Target, an AAA domain-containing protein: MSTKILVSGYEASGKSTLTSQIKNALVINFDKKEYSFNVPHANFKNYEGMESVITFINDKIKAYKEKFKEFPKFIVIDTVTQLYAAMTRYNSVKYTGFKIHEQNNIDTLDLNNYIENVLIANGVSVVIVAHTMVDEKSDRHIIPAQGQFAKAGSWLSIVNDSLFIEKSSGKLVVYFTSFKYPARTTLKDLPDKVGINEFDINEYLNKLVNAKNEIEEYIL

Starting nanobody binder, numbered sequentially along its chain: QVQLQESGGGLVQAGGSLRLSCAASGRGIDLDAIGWFRQAPGKEREFVTAIIEVFESTNYADSVKGRFTISRDNAKNTAYLQMNSLKPEDTAVYYCAGLFVGNPRRIEDYDYWGQGTQVTVSS

Folding the sequences together gives this model.
Amino acid sequence: MSTKILVSGYEASGKSTLTSQIKNALVINFDKKEYSFNVPHANFKNYEGMESVITFINDKIKAYKEKFKEFPKFIVIDTVTQLYAAMTRYNSVKYTGFKIHEQNNIDTLDLNNYIENVLIANGVSVVIVAHTMVDEKSDRHIIPAQGQFAKAGSWLSIVNDSLFIEKSSGKLVVYFTSFKYPARTTLKDLPDKVGINEFDINEYLNKLVNAKNEIEEYIL
Amino acid sequence: QVQLQESGGGLVQAGGSLRLSCAASGRGIDLDAIGWFRQAPGKEREFVTAIIEVFESTNYADSVKGRFTISRDNAKNTAYLQMNSLKPEDTAVYYCAGLFVGNPRRIEDYDYWGQGTQVTVSS
Repeated sequence: MSTKILVSGYEASGKSTLTSQIKNALVINFDKKEYSFNVPHANFKNYEGMESVITFINDKIKAYKEKFKEFPKFIVIDTVTQLYAAMTRYNSVKYTGFKIHEQNNIDTLDLNNYIENVLIANGVSVVIVAHTMVDEKSDRHIIPAQGQFAKAGSWLSIVNDSLFIEKSSGKLVVYFTSFKYPARTTLKDLPDKVGINEFDINEYLNKLVNAKNEIEEYIL
Repeated sequence: QVQLQESGGGLVQAGGSLRLSCAASGRGIDLDAIGWFRQAPGKEREFVTAIIEVFESTNYADSVKGRFTISRDNAKNTAYLQMNSLKPEDTAVYYCAGLFVGNPRRIEDYDYWGQGTQVTVSS
């Protein structure tokens, strides 16, 4: 009864504005700026290995449960891009040569294993927020990759659903499907995109969780 | 870094009960899960149960469901395995194990292991 989804867009595209609307969510902020929305959140500051990130998230889940008397239904990682930047800086100082890359692979695998085996397995959905950039040679919108997933195309390679957020002329547009942008969805009968005023992220996420419950019947 | 010590094994008659303890010590004891595994003579070590620390959620092998209960005392940093309605086929060395990150059912994912405690269930 839980899912993993990617939400991506350029800097200042409104990703945090959209993901701050998710009900029953705990936001883990990896940005240097403190999180500015009035929803449950924690600001992560001092990367000291991927264990420190996992410990921080678990501690804040416990704090959320104590305060609200229930576990969060969603963890929002805002952004995994900044988390990976902190990871690579730390590993580049601590290790040398090929061991830097080896540790980046381990750390990214550990984070994904934590998400799958601790969060997802216990009914907590995960919303991974990432920055996109334009690849100069292909004019494609990509999500910069680190560690184990660099060859496979980042977080896009390990999620079934990805939303792309664009802010144009003061309006947010959410893409469900695109050949240009990193957007795809497993939900049927959706347009390629909608404006923010016509988009309810909570309804969308509820449909994803329900669709996953249907597929569970067919998993051997 | 993390050290695990089992206790509470012994000899018990079929239908009886035992409680095993796993005391965790050392730096970096922020484990995602504590698990129990067992190895009968001539068999591979197998999963018995695990508890996910943050959610206190439990997972049991089918062979022990309804008879065994895993619990944790955070103040003592100790996990417990209450074994009821014991059967001769429960005879094994029981190992406590610590999981940093991974699948709590997969023996290969566990990073820390105790030395084991013998449980013998007589007919």

All structures and binding outcomes here are predictions from computer models, not measurements.

## Candidate 1: E53V

If only improvements in binding make the cut, does E53V qualify?

Prediction: It doesn't; binding is essentially flat. Glu53, in the binder's CDR2 loop, forms a salt bridge with the target's Lys62, whereas valine makes no lasting contact. The bridge apparently adds little, as is common for charge pairs exposed to water. The starting design remains the current lead.

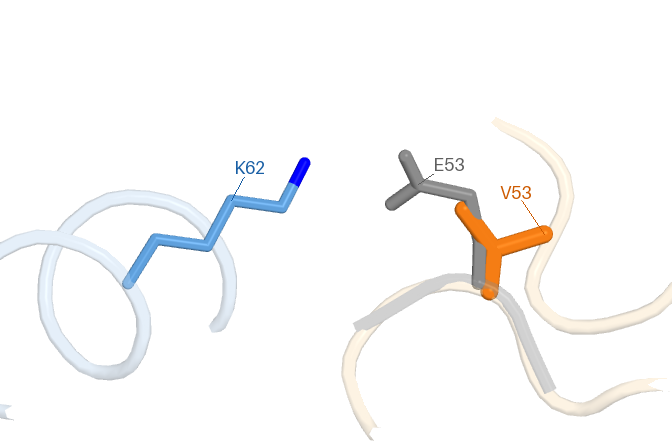
E53V near the target's Lys62, with the old side chain gray, the new one orange and target residues blue. Here and below, any dashes link polar atoms that lie close in one sampled model; the discussion ignores those that don't recur across predictions.

## Candidate 2: D30N

Gain, loss or no change from D30N?

Prediction: A gain. Asp30 in CDR1 only grazes the target's Thr55, while asparagine settles against it. The amide is similar in size but uncharged and can donate hydrogen bonds, which may suit a helix that also carries the target's acidic Glu51. D30N joins the current lead.

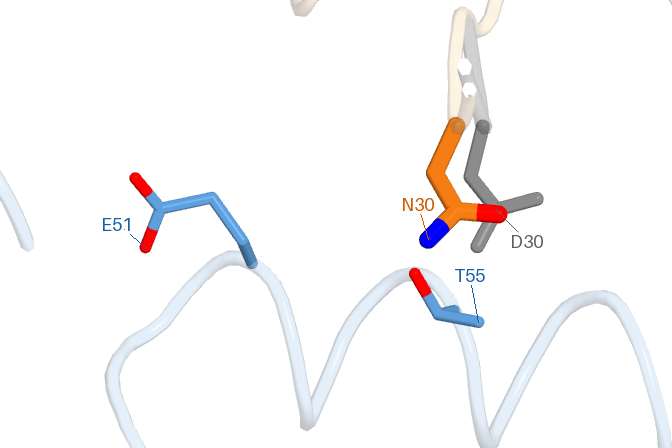
D30N with the target's Glu51 and Thr55.

## Candidate 3: F55S

Should F55S bind worse than the current lead?

Prediction: Yes, far worse. Phe55 in CDR2 nestles among the target's Ile61, Phe71, Val118, Leu119, Asn122 and Val124, a mostly hydrophobic pocket. With serine, the model cannot place the binder reliably. A small polar side chain presumably leaves that pocket unfilled.

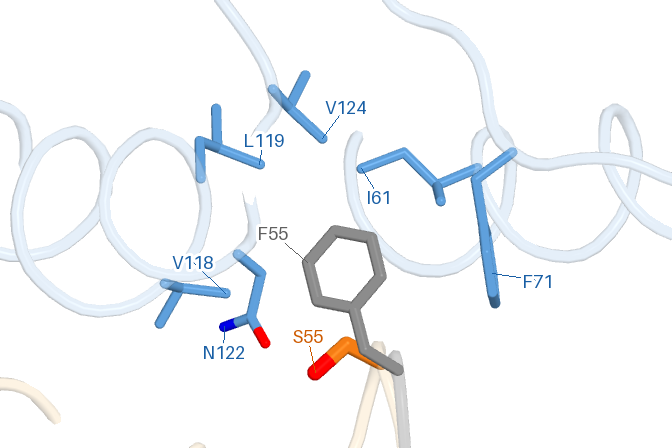
F55S laid onto the earlier design's pose, with the target's Ile61, Phe71, Val118, Leu119, Asn122 and Val124.

## Candidate 4: V101N

Is V101N worth pursuing for binding?

Prediction: No, it binds much worse. Val101 in CDR3 rests against the target's Asp110, Asn113 and Tyr114. Asparagine hydrogen-bonds to Asp110, including its backbone, but loses touch with Asn113 and Tyr114. The new polar bonds seem a poor trade for valine's close nonpolar fit.

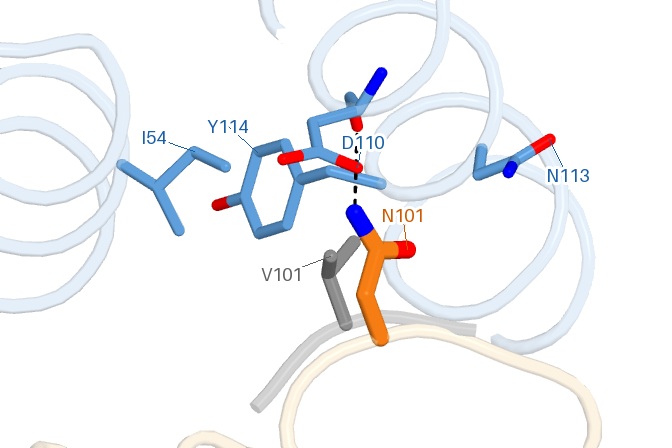
V101N with the target's Ile54, Asp110, Asn113 and Tyr114.

## Candidate 5: V101G

Does V101G qualify as an improvement in binding?

Prediction: It doesn't; binding drops sharply. Without a side chain, this CDR3 position gives up the target's Asn113 and Tyr114 and only brushes Asp110. Glycine probably leaves a gap where valine sat, and may also loosen the loop.

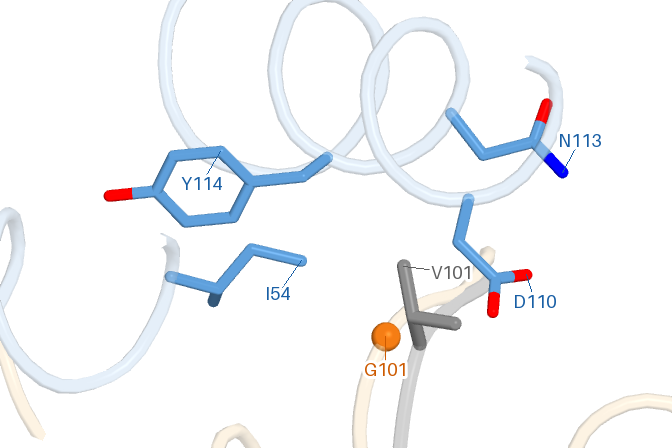
V101G with the target's Ile54, Asp110, Asn113 and Tyr114.

## Candidate 6: F100Y

Does F100Y bring a gain, a loss or no change?

Prediction: A gain. Phe100 in CDR3 lies against the target's Glu51. Tyrosine keeps that contact, adds a hydrogen bond to the Glu51 backbone and reaches the target's Ile54. The hydroxyl likely helps by adding a polar attachment without sacrificing the ring. The current lead now carries D30N and F100Y.

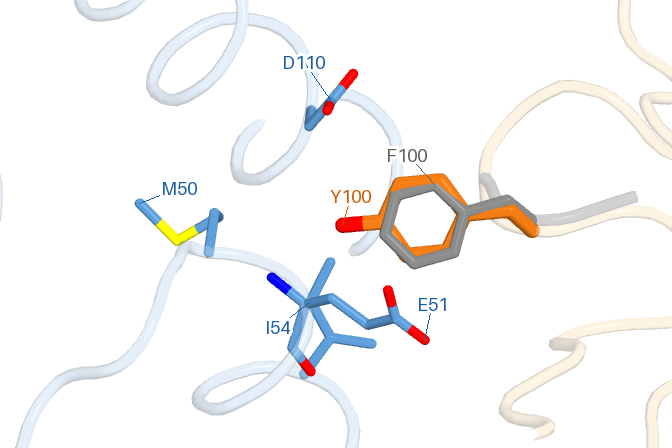
F100Y with the target's Met50, Glu51, Ile54 and Asp110.

## Candidate 7: E53V

With D30N and F100Y in place, should E53V bind worse than the current lead?

Prediction: No, about the same. Once again the salt bridge from CDR2 to the target's Lys62 disappears, and valine finds no stable partner. The bridge looks dispensable in this background too, but removing it brings no benefit, so Glu53 stays.

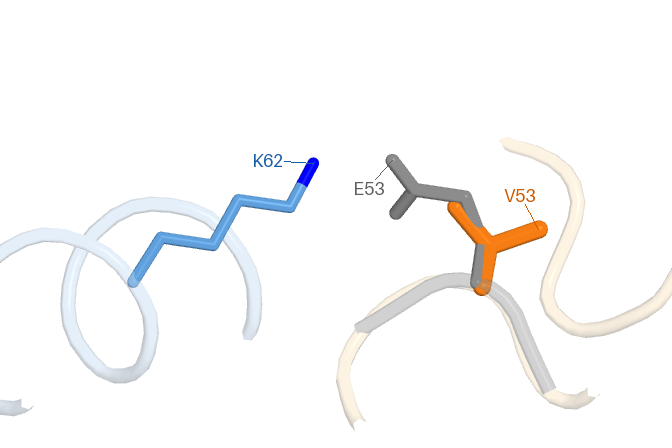
E53V with the target's Lys62.

## Candidate 8: I52H

Does I52H merit a follow-up for binding?

Prediction: No, it binds far worse. Ile52 in CDR2 sits just within reach of the target's Val118 and Asn122. Histidine makes firmer contact with Val118, but the backbone hydrogen bond from the binder's Gly102 to the target's Asn117 is lost. The rigid ring may fit awkwardly enough to disturb CDR3.

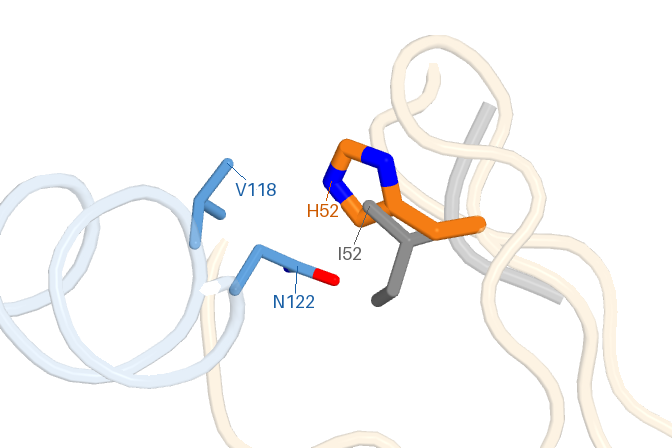
I52H with the target's Val118 and Asn122.

## Candidate 9: V101Y

If a candidate must improve binding to advance, does V101Y?

Prediction: It doesn't; binding falls steeply. Tyrosine keeps the target's Asp110 but trades Asn113 and Tyr114 for Glu51 and Ile54. The binder's Tyr100 loses its hold on Glu51, hydrogen bond included, and its Asp32 parts from the target's Tyr114. The ring appears too large for valine's spot and intrudes on its neighbor's.

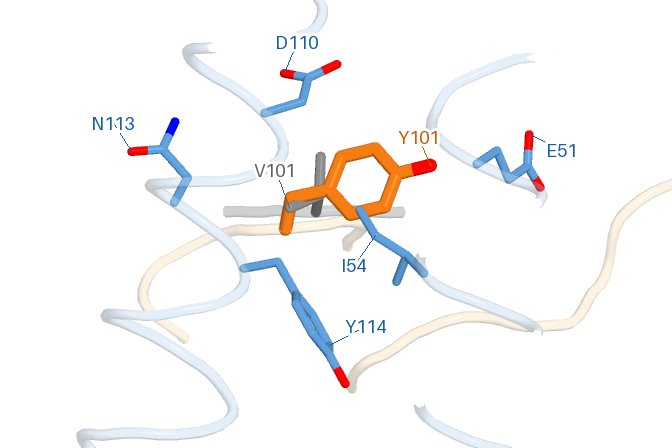
V101Y with the target's Glu51, Ile54, Asp110, Asn113 and Tyr114.

## Candidate 10: D32W

Gain, loss or no change from D32W?

Prediction: A large loss. In the current lead, Asp32 in CDR1 hydrogen-bonds to the target's Asn58 and lies against Tyr114 and Val118. Tryptophan keeps the nonpolar contacts and adds the target's Ile54, but forfeits the hydrogen bond. The binder's Val101 also loses Tyr114, suggesting that the bulky ring crowds it out.

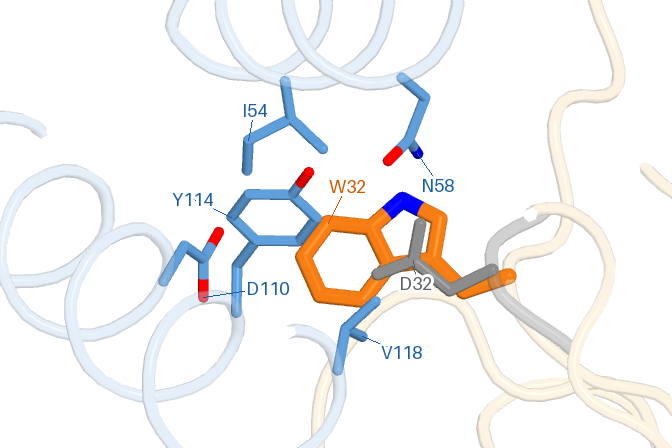
D32W with the target's Ile54, Asn58, Asp110, Tyr114 and Val118.

## Candidate 11: V101L

Would V101L bind more weakly than the current lead?

Prediction: Yes, more weakly. Leucine keeps the target's Asp110 and Tyr114, exchanges Asn113 for Ile54 and gains a backbone hydrogen bond to Asn117. However, the binder's Asp32 loses the target's Asn58 and Tyr114, and its Tyr100 loses the bond to Glu51. Staying aliphatic may explain why leucine costs less than asparagine, glycine or tyrosine, yet its extra length seems to unsettle its neighbors.

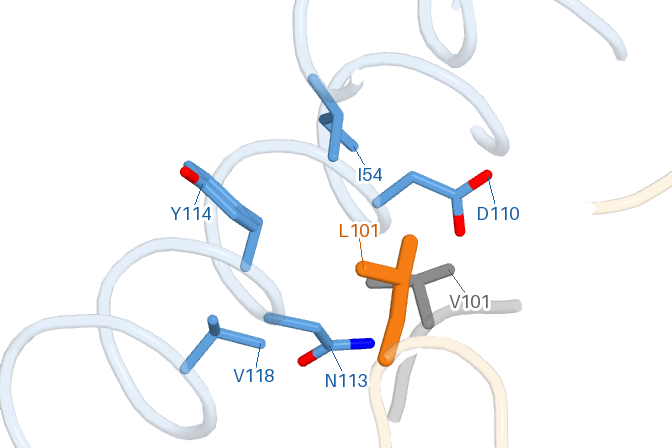
V101L with the target's Ile54, Asp110, Asn113, Tyr114 and Val118.

## Candidate 12: D32L

Is D32L worth taking further for binding?

Prediction: No, it binds worse. Leucine at this CDR1 position cannot hydrogen-bond to the target's Asn58 and retains only Val118. Both it and the binder's Val101 lose the target's Tyr114. Together with the tryptophan result, this suggests that the site needs a compact polar group despite its hydrophobic surroundings.

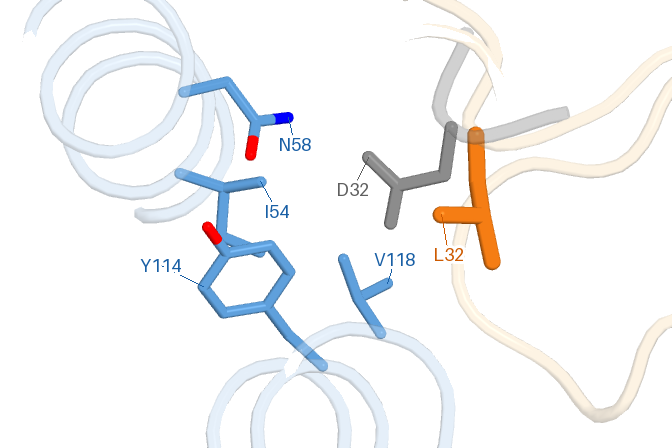
D32L with the target's Ile54, Asn58, Tyr114 and Val118.

## Candidate 13: G102S

Does G102S earn a place among candidates that improve binding?

Prediction: It doesn't; binding goes down. Gly102 in CDR3 makes a backbone hydrogen bond to the target's Asn117, whereas serine only skims Asn113 and Asn117. The binder's Val101 takes over that bond and its Tyr100 reaches the target's Asp110, but its Asp32 loses Asn58 and Tyr114. Even a small side chain may shift this loop at CDR1's expense.

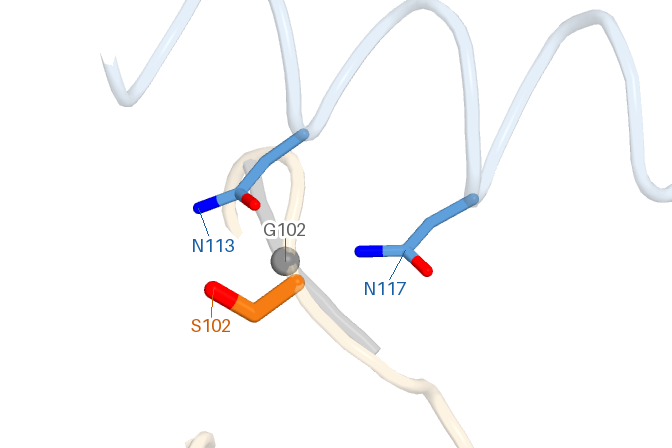
G102S with the target's Asn113 and Asn117.

## Candidate 14: D32N

Is D32N a gain, a loss or no change?

Prediction: A gain. Asparagine preserves aspartate's hydrogen bond to the target's Asn58 and its contacts with Tyr114 and Val118. In CDR3, the binder's Tyr100 now touches the target's Asp110, and its Val101 gains a backbone hydrogen bond to Asn117. G102S produced those same additions, but here position 32 keeps its partners. A neutral amide is probably also easier to bury than a charge. D32N joins D30N and F100Y in the current lead.

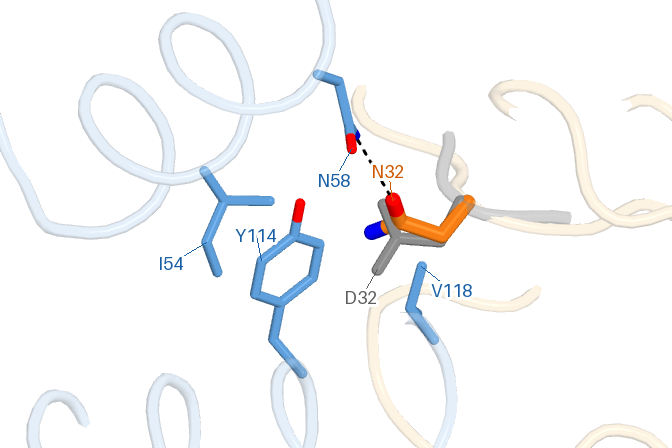
D32N with the target's Ile54, Asn58, Tyr114 and Val118.

## Candidate 15: I52E

Should I52E bind worse than the current lead?

Prediction: No, about the same. Glutamate replaces isoleucine's glancing contacts with the target's Val118 and Asn122 with a hydrogen bond to Asn122. Its flexible chain may fit where histidine's ring did not, while the cost of shedding water could cancel the new bond. Ile52 stays.

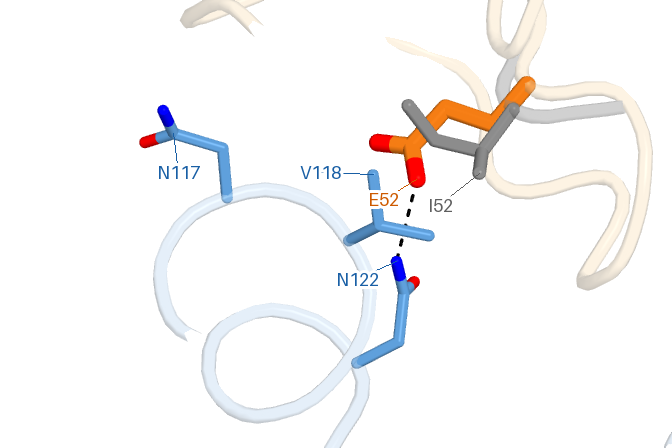
I52E with the target's Asn117, Val118 and Asn122.

## Candidate 16: F55G

Is F55G worth pursuing for binding?

Prediction: No, it binds far worse. Glycine removes the CDR2 ring that fills the target's pocket around Ile61, Phe71 and Leu119, and no dependable binding arrangement emerges. As with serine, the likely cause is the loss of a hydrophobic anchor.

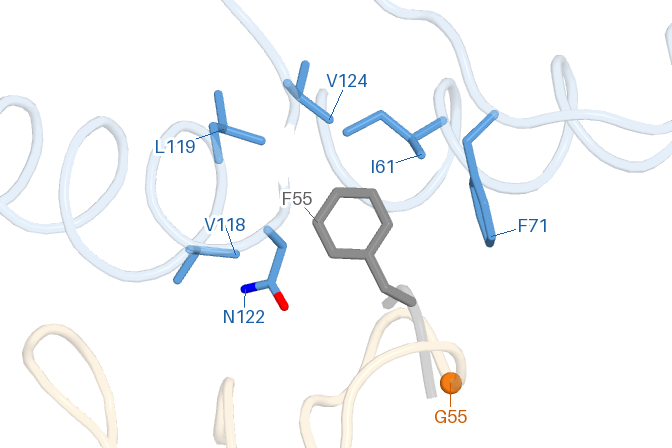
F55G laid onto the earlier design's pose, with the target's Ile61, Phe71, Val118, Leu119, Asn122 and Val124.

## Candidate 17: Y100K

If only stronger binding counts, does Y100K qualify?

Prediction: It doesn't; binding weakens. In the current lead, Tyr100 spans the target's Glu51, Ile54 and Asp110. Lysine might seem a good match for the acidic residues, but it makes only faint contact with Glu51. A broad ring apparently serves this surface better than a flexible positive charge.

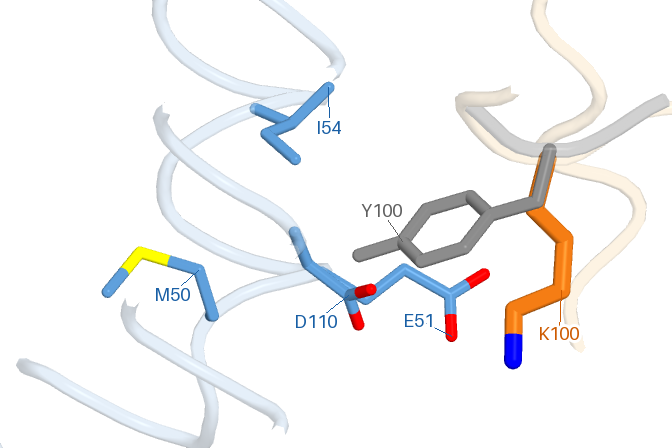
Y100K with the target's Met50, Glu51, Ile54 and Asp110.

## The resulting design

The best design overall is candidate 14, carrying D30N, D32N and F100Y. It is predicted to bind far better than the starting nanobody, with a confidently modeled interface.

Final sequence: QVQLQESGGGLVQAGGSLRLSCAASGRGINLNAIGWFRQAPGKEREFVTAIIEVFESTNYADSVKGRFTISRDNAKNTAYLQMNSLKPEDTAVYYCAGLYVGNPRRIEDYDYWGQGTQVTVSS

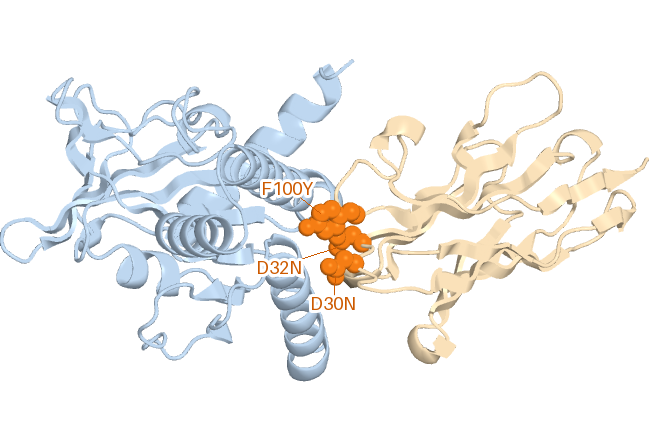
The whole final complex, with the target pale blue, the binder pale orange and side chains that differ from the start as orange spheres.

## What this target wants

The predictions favor a large hydrophobic anchor at binder position 55, where phenylalanine fills the pocket formed by the target's Ile61, Phe71, Val118, Leu119, Asn122 and Val124. Nearby, the binder's Val54 rests against the target's Asn58, Ile61 and Lys62, and its Ser57 hydrogen-bonds to Asn122, though neither was varied. The binder's Glu53 salt bridge looks optional, and position 52 accepts isoleucine or glutamate.

In CDR1, the predictions favor small neutral amides over aspartates: Asn30 hydrogen-bonds to the target's Thr55 in the final model, and Asn32 to its Asn58 beside Tyr114 and Val118. In CDR3, they favor tyrosine at 100 across the target's Glu51, Ile54 and Asp110, compact nonpolar valine at 101 against Asp110, Asn113 and Tyr114, and glycine at 102.

The modeled results argue against shrinking the binder's Phe55, changing the size or polarity of Val101, or placing leucine or tryptophan at 32, histidine at 52, lysine at 100 or serine at 102. They favor modest changes that keep a residue's shape and refine its polar chemistry without displacing its neighbors.